The starting design was a 125-residue nanobody modelled against hydroxymethylglutaryl-CoA reductase from an Anaerolineae bacterium, possibly just one domain of it. All structures and binding effects here were computed, not measured in a laboratory.

Target sequence: MAVPSFLLKKLYIKGSLKNTAQGFELALKNNLAPGSLIGLGPLKIDETEYPPSAVTMVTPQGEFKGDQVSSKSPLTFAMNTEVKIRVQGEPISEGTHHIVFSVLTREVGRIEFDLTDNLTP

Starting nanobody: QVQLQESGGGTVQPGGSLKLSCSAAPESLGDSWLMGWFRQAPGQEREFVAGINWANGDTYYADSVKGRFTISRDNAMNAVYLQMNSVKAEDTAVYYCAAVNVWALFSRSNAGFYWGQGTQVTVSS

Folding the sequences together gives this model.
């Protein structure tokens, strides 16, 4: 079953996908519920996977590499916080992209959610 | 462990109104919880109808009920209410009260859901 779109709107800053000098980035904003991240799975963009080690999460608590997150070193995803997701890799083309997050949460175990966003010049 | 009790189901004419109630006991819901309603018609999968985010009071509605149904809550009583207006034949279903950790909606598992026993709503002329 796909995640209801009204919930996705509470997690993603649409239009935030953009290229950077080191790859690309996008932003999440938690308008849904507090959560505890205890693991990051690979991030998928279309057909390309990026390992957690290529991902940096920029949070109000600081910057964290995706492979630093574990049950012993959890990352809090508090209400009303923005997290920038920086990914090291090749620049992404213009146009529409399908982005898949897989994360392990303390509250309910593994969850996945898909986003679609458009990269414009 | 959360126990949910629904009431208010019954038969209603098309265009009519009905109010469903659900209370949770014996515990208060936490900040990551949603309480609300799902429904299931014969031969169909259970579908989301309406819910309230316990952290901030935000309400959510399925597209098929927007503008016709209103969900509300009473925090002191750990209760939610579903006001069903302008009902249609397609609203006929068993309505289940639910309490769920919001993140479980992103999982394929139902492990984070608590369900009531259901209350029948029948829309017939």

Numbering runs sequentially along each chain, rather than by an antibody scheme. The nanobody's CDR3 loop lay on a largely hydrophobic surface, with Trp103 against target Leu11, Leu32 to Gly35 and Ile111, Leu105 against target Leu7, and Phe106 reaching target Phe113. In CDR2, Asp58 formed a salt bridge with target Lys10, and Tyr60 rested on target Phe6. Each candidate carried mutations in the parent, the best nanobody so far.

## Candidate 1

Asp58Tyr and Tyr60Phe in CDR2, with Trp103Asp in CDR3, yielded a binder predicted to grip far less firmly than the parent. No reliable pose emerged. Losing the salt bridge to target Lys10 and putting a charge on the hydrophobic patch could each have hurt.

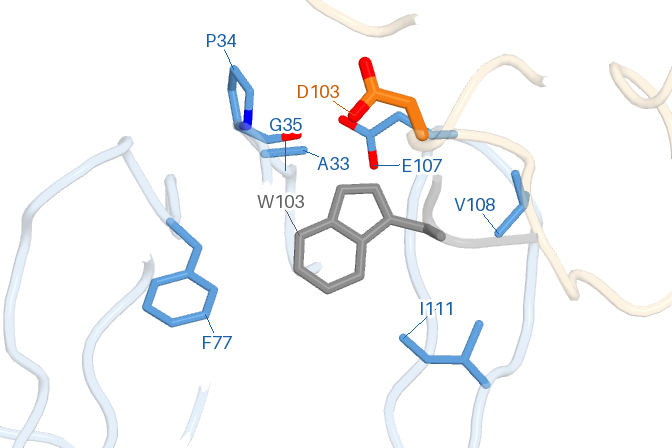
Trp103Asp, overlaid on the parent's pose near target Pro34, Phe77 and Ile111, with the old side chain gray, the new one orange and target residues blue. In every panel, a dashed line is a polar contact in that particular model; some don't hold up in repeat predictions, and the text doesn't count them.

## Candidate 2

Ser32Val in CDR1, Tyr60Leu and Arg108Val in CDR3 were likely a setback. Valine, lacking a hydroxyl, lost serine's hydrogen bond to the backbone of target Pro34, and Asp58 lost its salt bridge. Leu60 still touched target Phe6, and Val108 gained a backbone bond with target Arg110, but these apparently did not compensate.

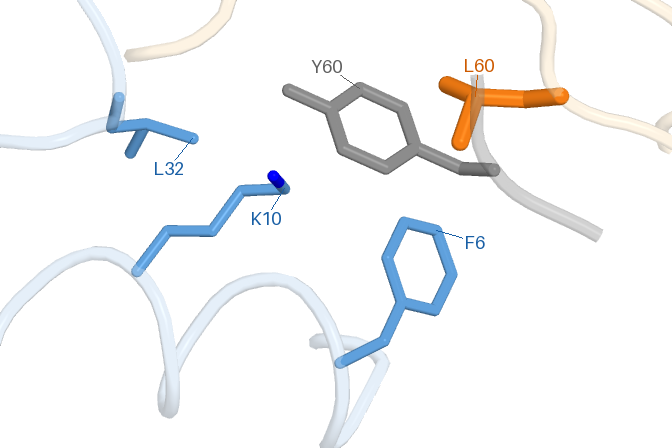
Tyr60Leu beside target Phe6, Lys10 and Leu32.

## Candidate 3

With Asn53Lys in CDR2, plus Asn101His and Phe106Leu in CDR3, the binder ended up binding better in the prediction. Lys53 kept the hydrogen bond to target Leu32's backbone, and His101 added target Glu107 to the existing Val108 contact. The smaller Leu106 traded target Val3, Leu11 and Leu32 for Leu7, while keeping Ile111 and Phe113. No single mutation could be credited, and all three were carried forward.

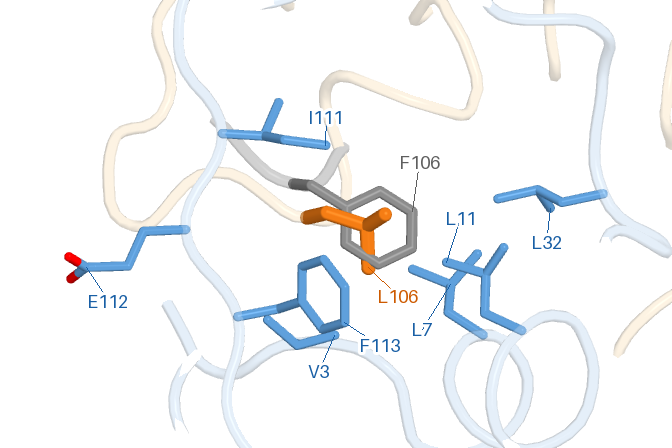
Phe106Leu among target Leu7, Leu11, Ile111 and Phe113.

## Candidate 4

Ser32Tyr, Lys53Glu and Trp103Phe amounted to a predicted non-event for binding. Tyr32 settled against target Ala33, Pro34 and Met79, and Glu53 swapped its backbone bond for a salt bridge with target Lys10. Phe103, smaller and lacking tryptophan's ring NH, lost its hydrogen bonds and target Leu11, Phe77 and Ile111. Gains and losses may have cancelled, and the parent stayed.

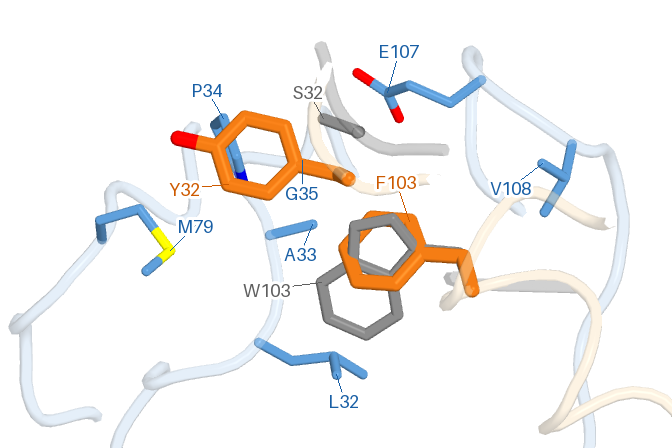
Trp103Phe and Ser32Tyr around target Ala33, Pro34 and Met79.

## Candidate 5

Ser32Thr and Leu34Thr in CDR1, with Leu105Ile, were predicted to impair binding severely. The complex could not be modelled with confidence. In the parent, Leu105 had lain against target Pro4 and Leu7, while the other two positions only grazed the target, so the contacts did little to explain so large a loss.

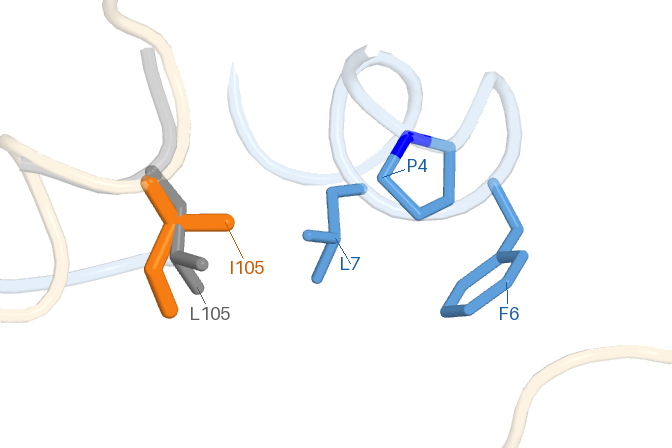
Leu105Ile near target Pro4, Phe6 and Leu7.

## Candidate 6

Leu105Lys yielded a much weaker predicted grip. Lysine held no lasting contact where leucine had met target Pro4 and Leu7, and framework Phe48 came away from target Phe6. This nonpolar patch presumably offered nothing to repay the cost of stripping water from a charge.

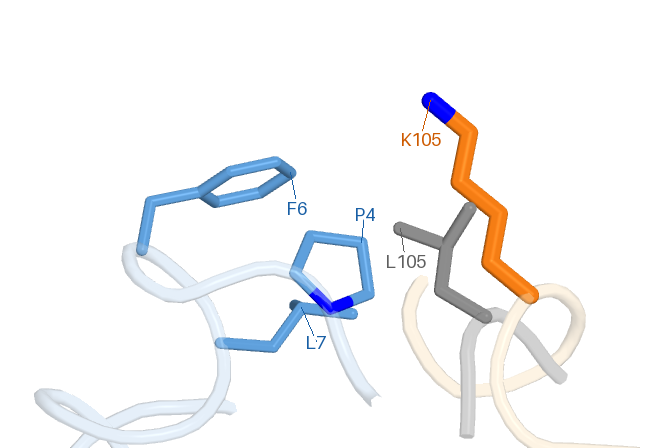
Leu105Lys beside target Pro4, Phe6 and Leu7.

## Candidate 7

Ala55Gly in CDR2 with Ser107Asn in CDR3 was likely an improvement. Serine had only brushed target Arg110, whereas asparagine's longer amide hydrogen-bonded to the backbone of target Arg110 and Glu112 and lay against Ile111. Leu106, meanwhile, gave up its own bond to target Glu112. Position 55 made no stable contact either way, so Asn107 was the more visible explanation, though it was not tested alone. Both were carried forward.

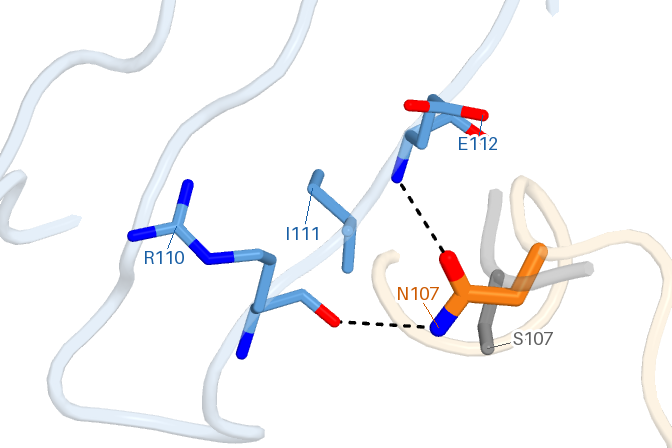
Ser107Asn along target Arg110, Ile111 and Glu112.

## Candidate 8

With Tyr60Phe, Leu105Val and Arg108Trp, the binder was predicted to bind worse. Phe60 and Val105 kept their predecessors' partners. Trp108 made a backbone bond with target Glu112, but lost arginine's bond with target Met1 and its salt bridge with Asp114. The missing charge pair was a plausible cause, though Trp103 and Leu106 also shed contacts.

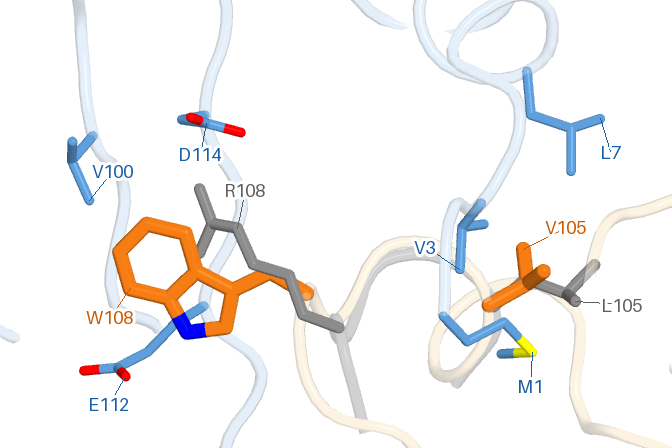
Arg108Trp and Leu105Val with target Leu7, Glu112 and Asp114.

## Candidate 9

Leu34Tyr with His101Asp looked like a large loss for predicted binding, and left no dependable pose. His101 had touched target Glu107 and Val108, so aspartate may have been repelled by the glutamate. Tyrosine might also have been too bulky where leucine had skimmed target Phe6.

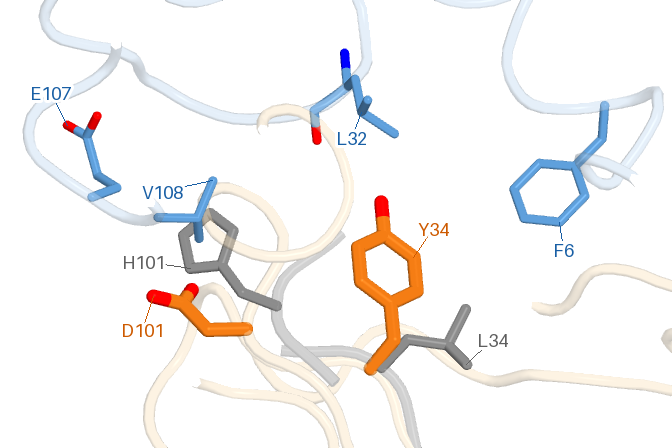
Leu34Tyr and His101Asp, overlaid on the parent's pose near target Phe6, Glu107 and Val108.

## Candidate 10

Leu105Trp was predicted to improve binding. Leucine had reached only target Leu7 in this parent. Tryptophan spread across target Val3, Pro4, Phe6 and Leu7 and hydrogen-bonded to the backbone of Pro4. Its broad ring and NH donor seemed well suited to a nonpolar surface with an accessible backbone carbonyl. Although Trp103 gave up a hydrogen bond to target Ala33, this candidate became the parent.

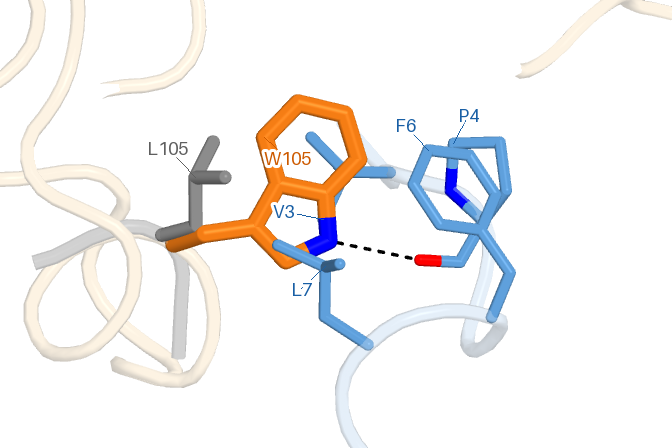
Leu105Trp against target Val3, Pro4, Phe6 and Leu7.

## Candidate 11

Arg108Leu yielded a binder expected to hold the target less firmly. The backbone bond with target Glu112 survived, but the salt bridge to target Asp114 and the packing against target Val100 and Phe113 did not. Arginine's reach and charge both seemed useful here.

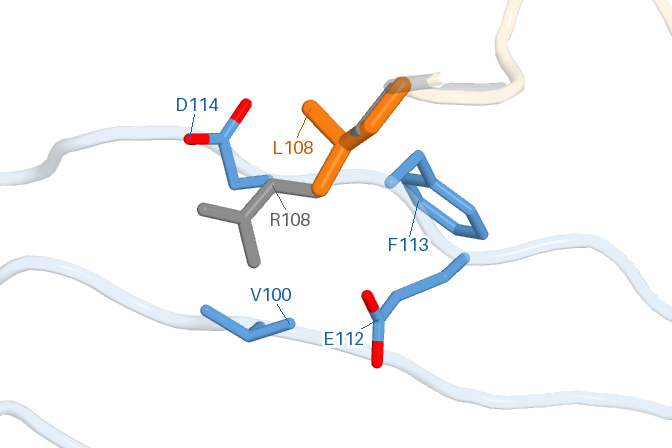
Arg108Leu near target Val100, Glu112, Phe113 and Asp114.

## Candidate 12

Tyr60Arg, with Asn107Pro and Phe113Tyr in CDR3, was likely a major setback. No trustworthy pose was found. Arginine would have brought positive charge near target Lys10, and proline could not donate a hydrogen bond to target Glu112 as asparagine had. The binder's Phe113 had touched target Met1, but the three effects could not be separated.

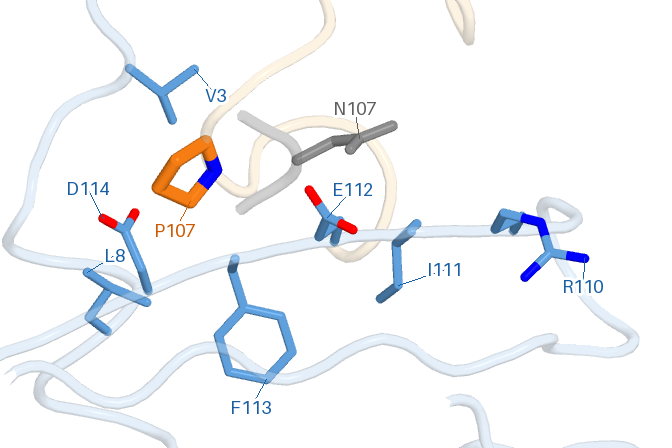
Asn107Pro beside target Arg110, Ile111 and Glu112.

## Candidate 13

With His101Phe and Val102Asp in CDR3, predicted binding ended up far worse, and the placement was uncertain. Val102 had nestled against target Leu7 and Leu32, an unwelcoming place for a carboxylate. That suggested an explanation without clearing Phe101, which replaced the histidine on target Val108.

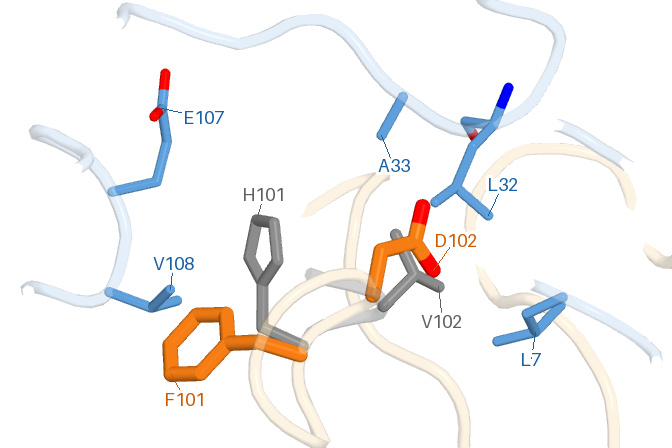
Val102Asp and His101Phe, overlaid on the parent's pose near target Leu7, Leu32 and Val108.

## Candidate 14

Trp105Leu, Asn107Ser and Asn110Asp, all in CDR3, were a computed loss for binding. Leu105 retained only target Leu7, Ser107 lost the bond to target Glu112, and Asp110 lost the bond to target Met1's backbone. The first two undid earlier accepted mutations, so the result fitted their apparent value.

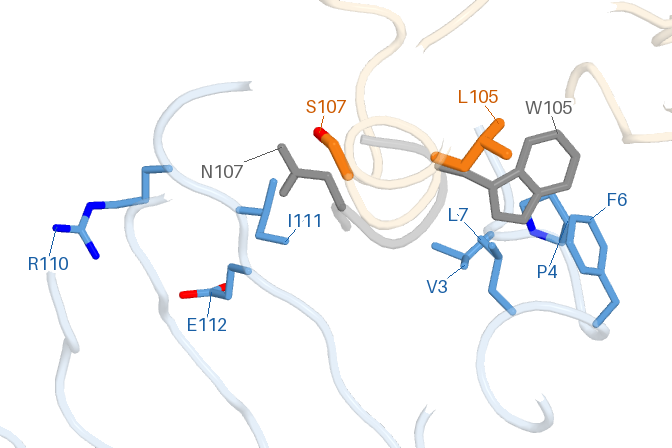
Trp105Leu and Asn107Ser with target Pro4, Leu7, Ile111 and Glu112.

## Candidate 15

Asn107Arg made little difference to predicted binding. Arginine still lay against target Ile111 and hydrogen-bonded to target backbone, now at Val108 and Arg110 instead of Glu112. The position seemed to accept different hydrogen-bond donors able to reach this stretch. The parent was retained.

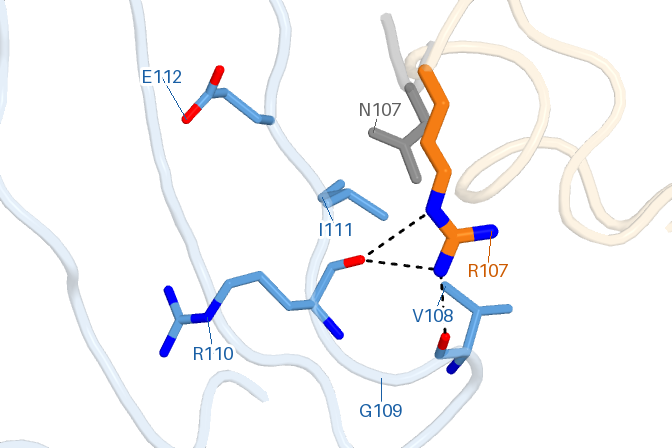
Asn107Arg along target Val108, Arg110, Ile111 and Glu112.

## Candidate 16

Tyr60Leu alone yielded a looser predicted grip. Leucine kept target Phe6 and Leu7 but no longer reached Lys10. Hydrophobicity alone was apparently insufficient, and the longer aromatic side chain probably covered this helix better.

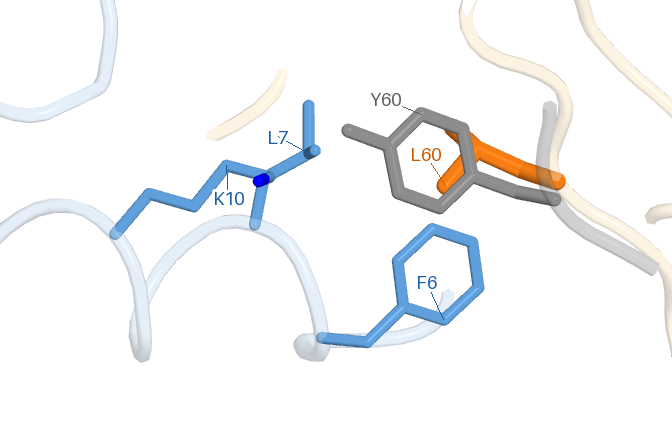
Tyr60Leu beside target Phe6, Leu7 and Lys10.

## Candidate 17

Ser32Thr with Leu34Thr was likely a severe setback. Thr32 touched target Ala33, but the shorter, more polar Thr34 lost the packing that leucine now made on target Phe6 and Leu7. Framework contacts with target Met1, Val3 and Pro4 also disappeared. The same pair appeared in candidate 5, so that loss need not have come from Leu105Ile.

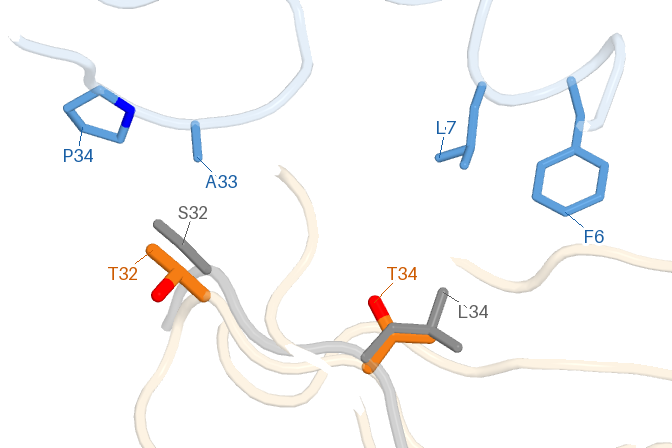
Ser32Thr and Leu34Thr near target Phe6, Leu7, Ala33 and Pro34.

## The final design

Candidate 10 was the best overall, carrying Asn53Lys, Ala55Gly, Asn101His, Leu105Trp, Phe106Leu and Ser107Asn. It was predicted to bind far better than the start, with a confidently modelled interface.

Final nanobody: QVQLQESGGGTVQPGGSLKLSCSAAPESLGDSWLMGWFRQAPGQEREFVAGIKWGNGDTYYADSVKGRFTISRDNAMNAVYLQMNSVKAEDTAVYYCAAVHVWAWLNRSNAGFYWGQGTQVTVSS

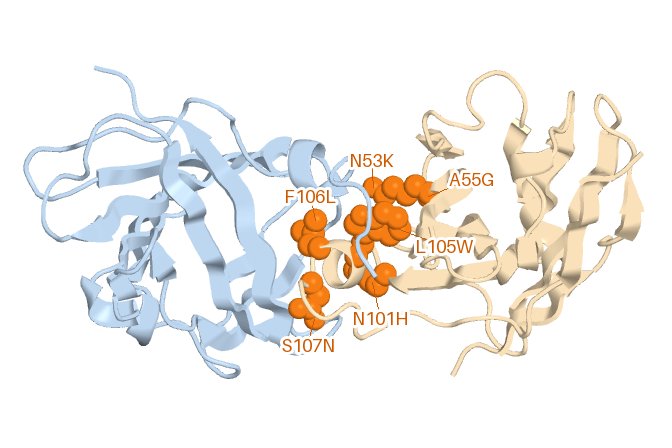
The final complex, with the target pale blue, the binder pale orange and side chains that differ from the start as orange spheres.

The predictions favored broad hydrophobic coverage of the target's N-terminal segment and the patch around its Leu32. On the binder, that meant tryptophan at 105 over target Val3 to Leu7, and nonpolar support from Leu34, Val102 and Leu106. Trp103 spanned target Leu11, Pro34 and Ile111, although phenylalanine was tolerated there alongside other mutations. Around this core, the models favored tyrosine at 60, Asp58 paired with target Lys10, a hydrogen-bond donor such as asparagine or arginine at 107, and Arg108 paired with target Asp114.

They argued against lysine at 105 and leucine at 60 or 108, each tested alone. Less directly, because these came in combinations, they warned against aspartate at 101 to 103, threonine or tyrosine at 34, and proline at 107.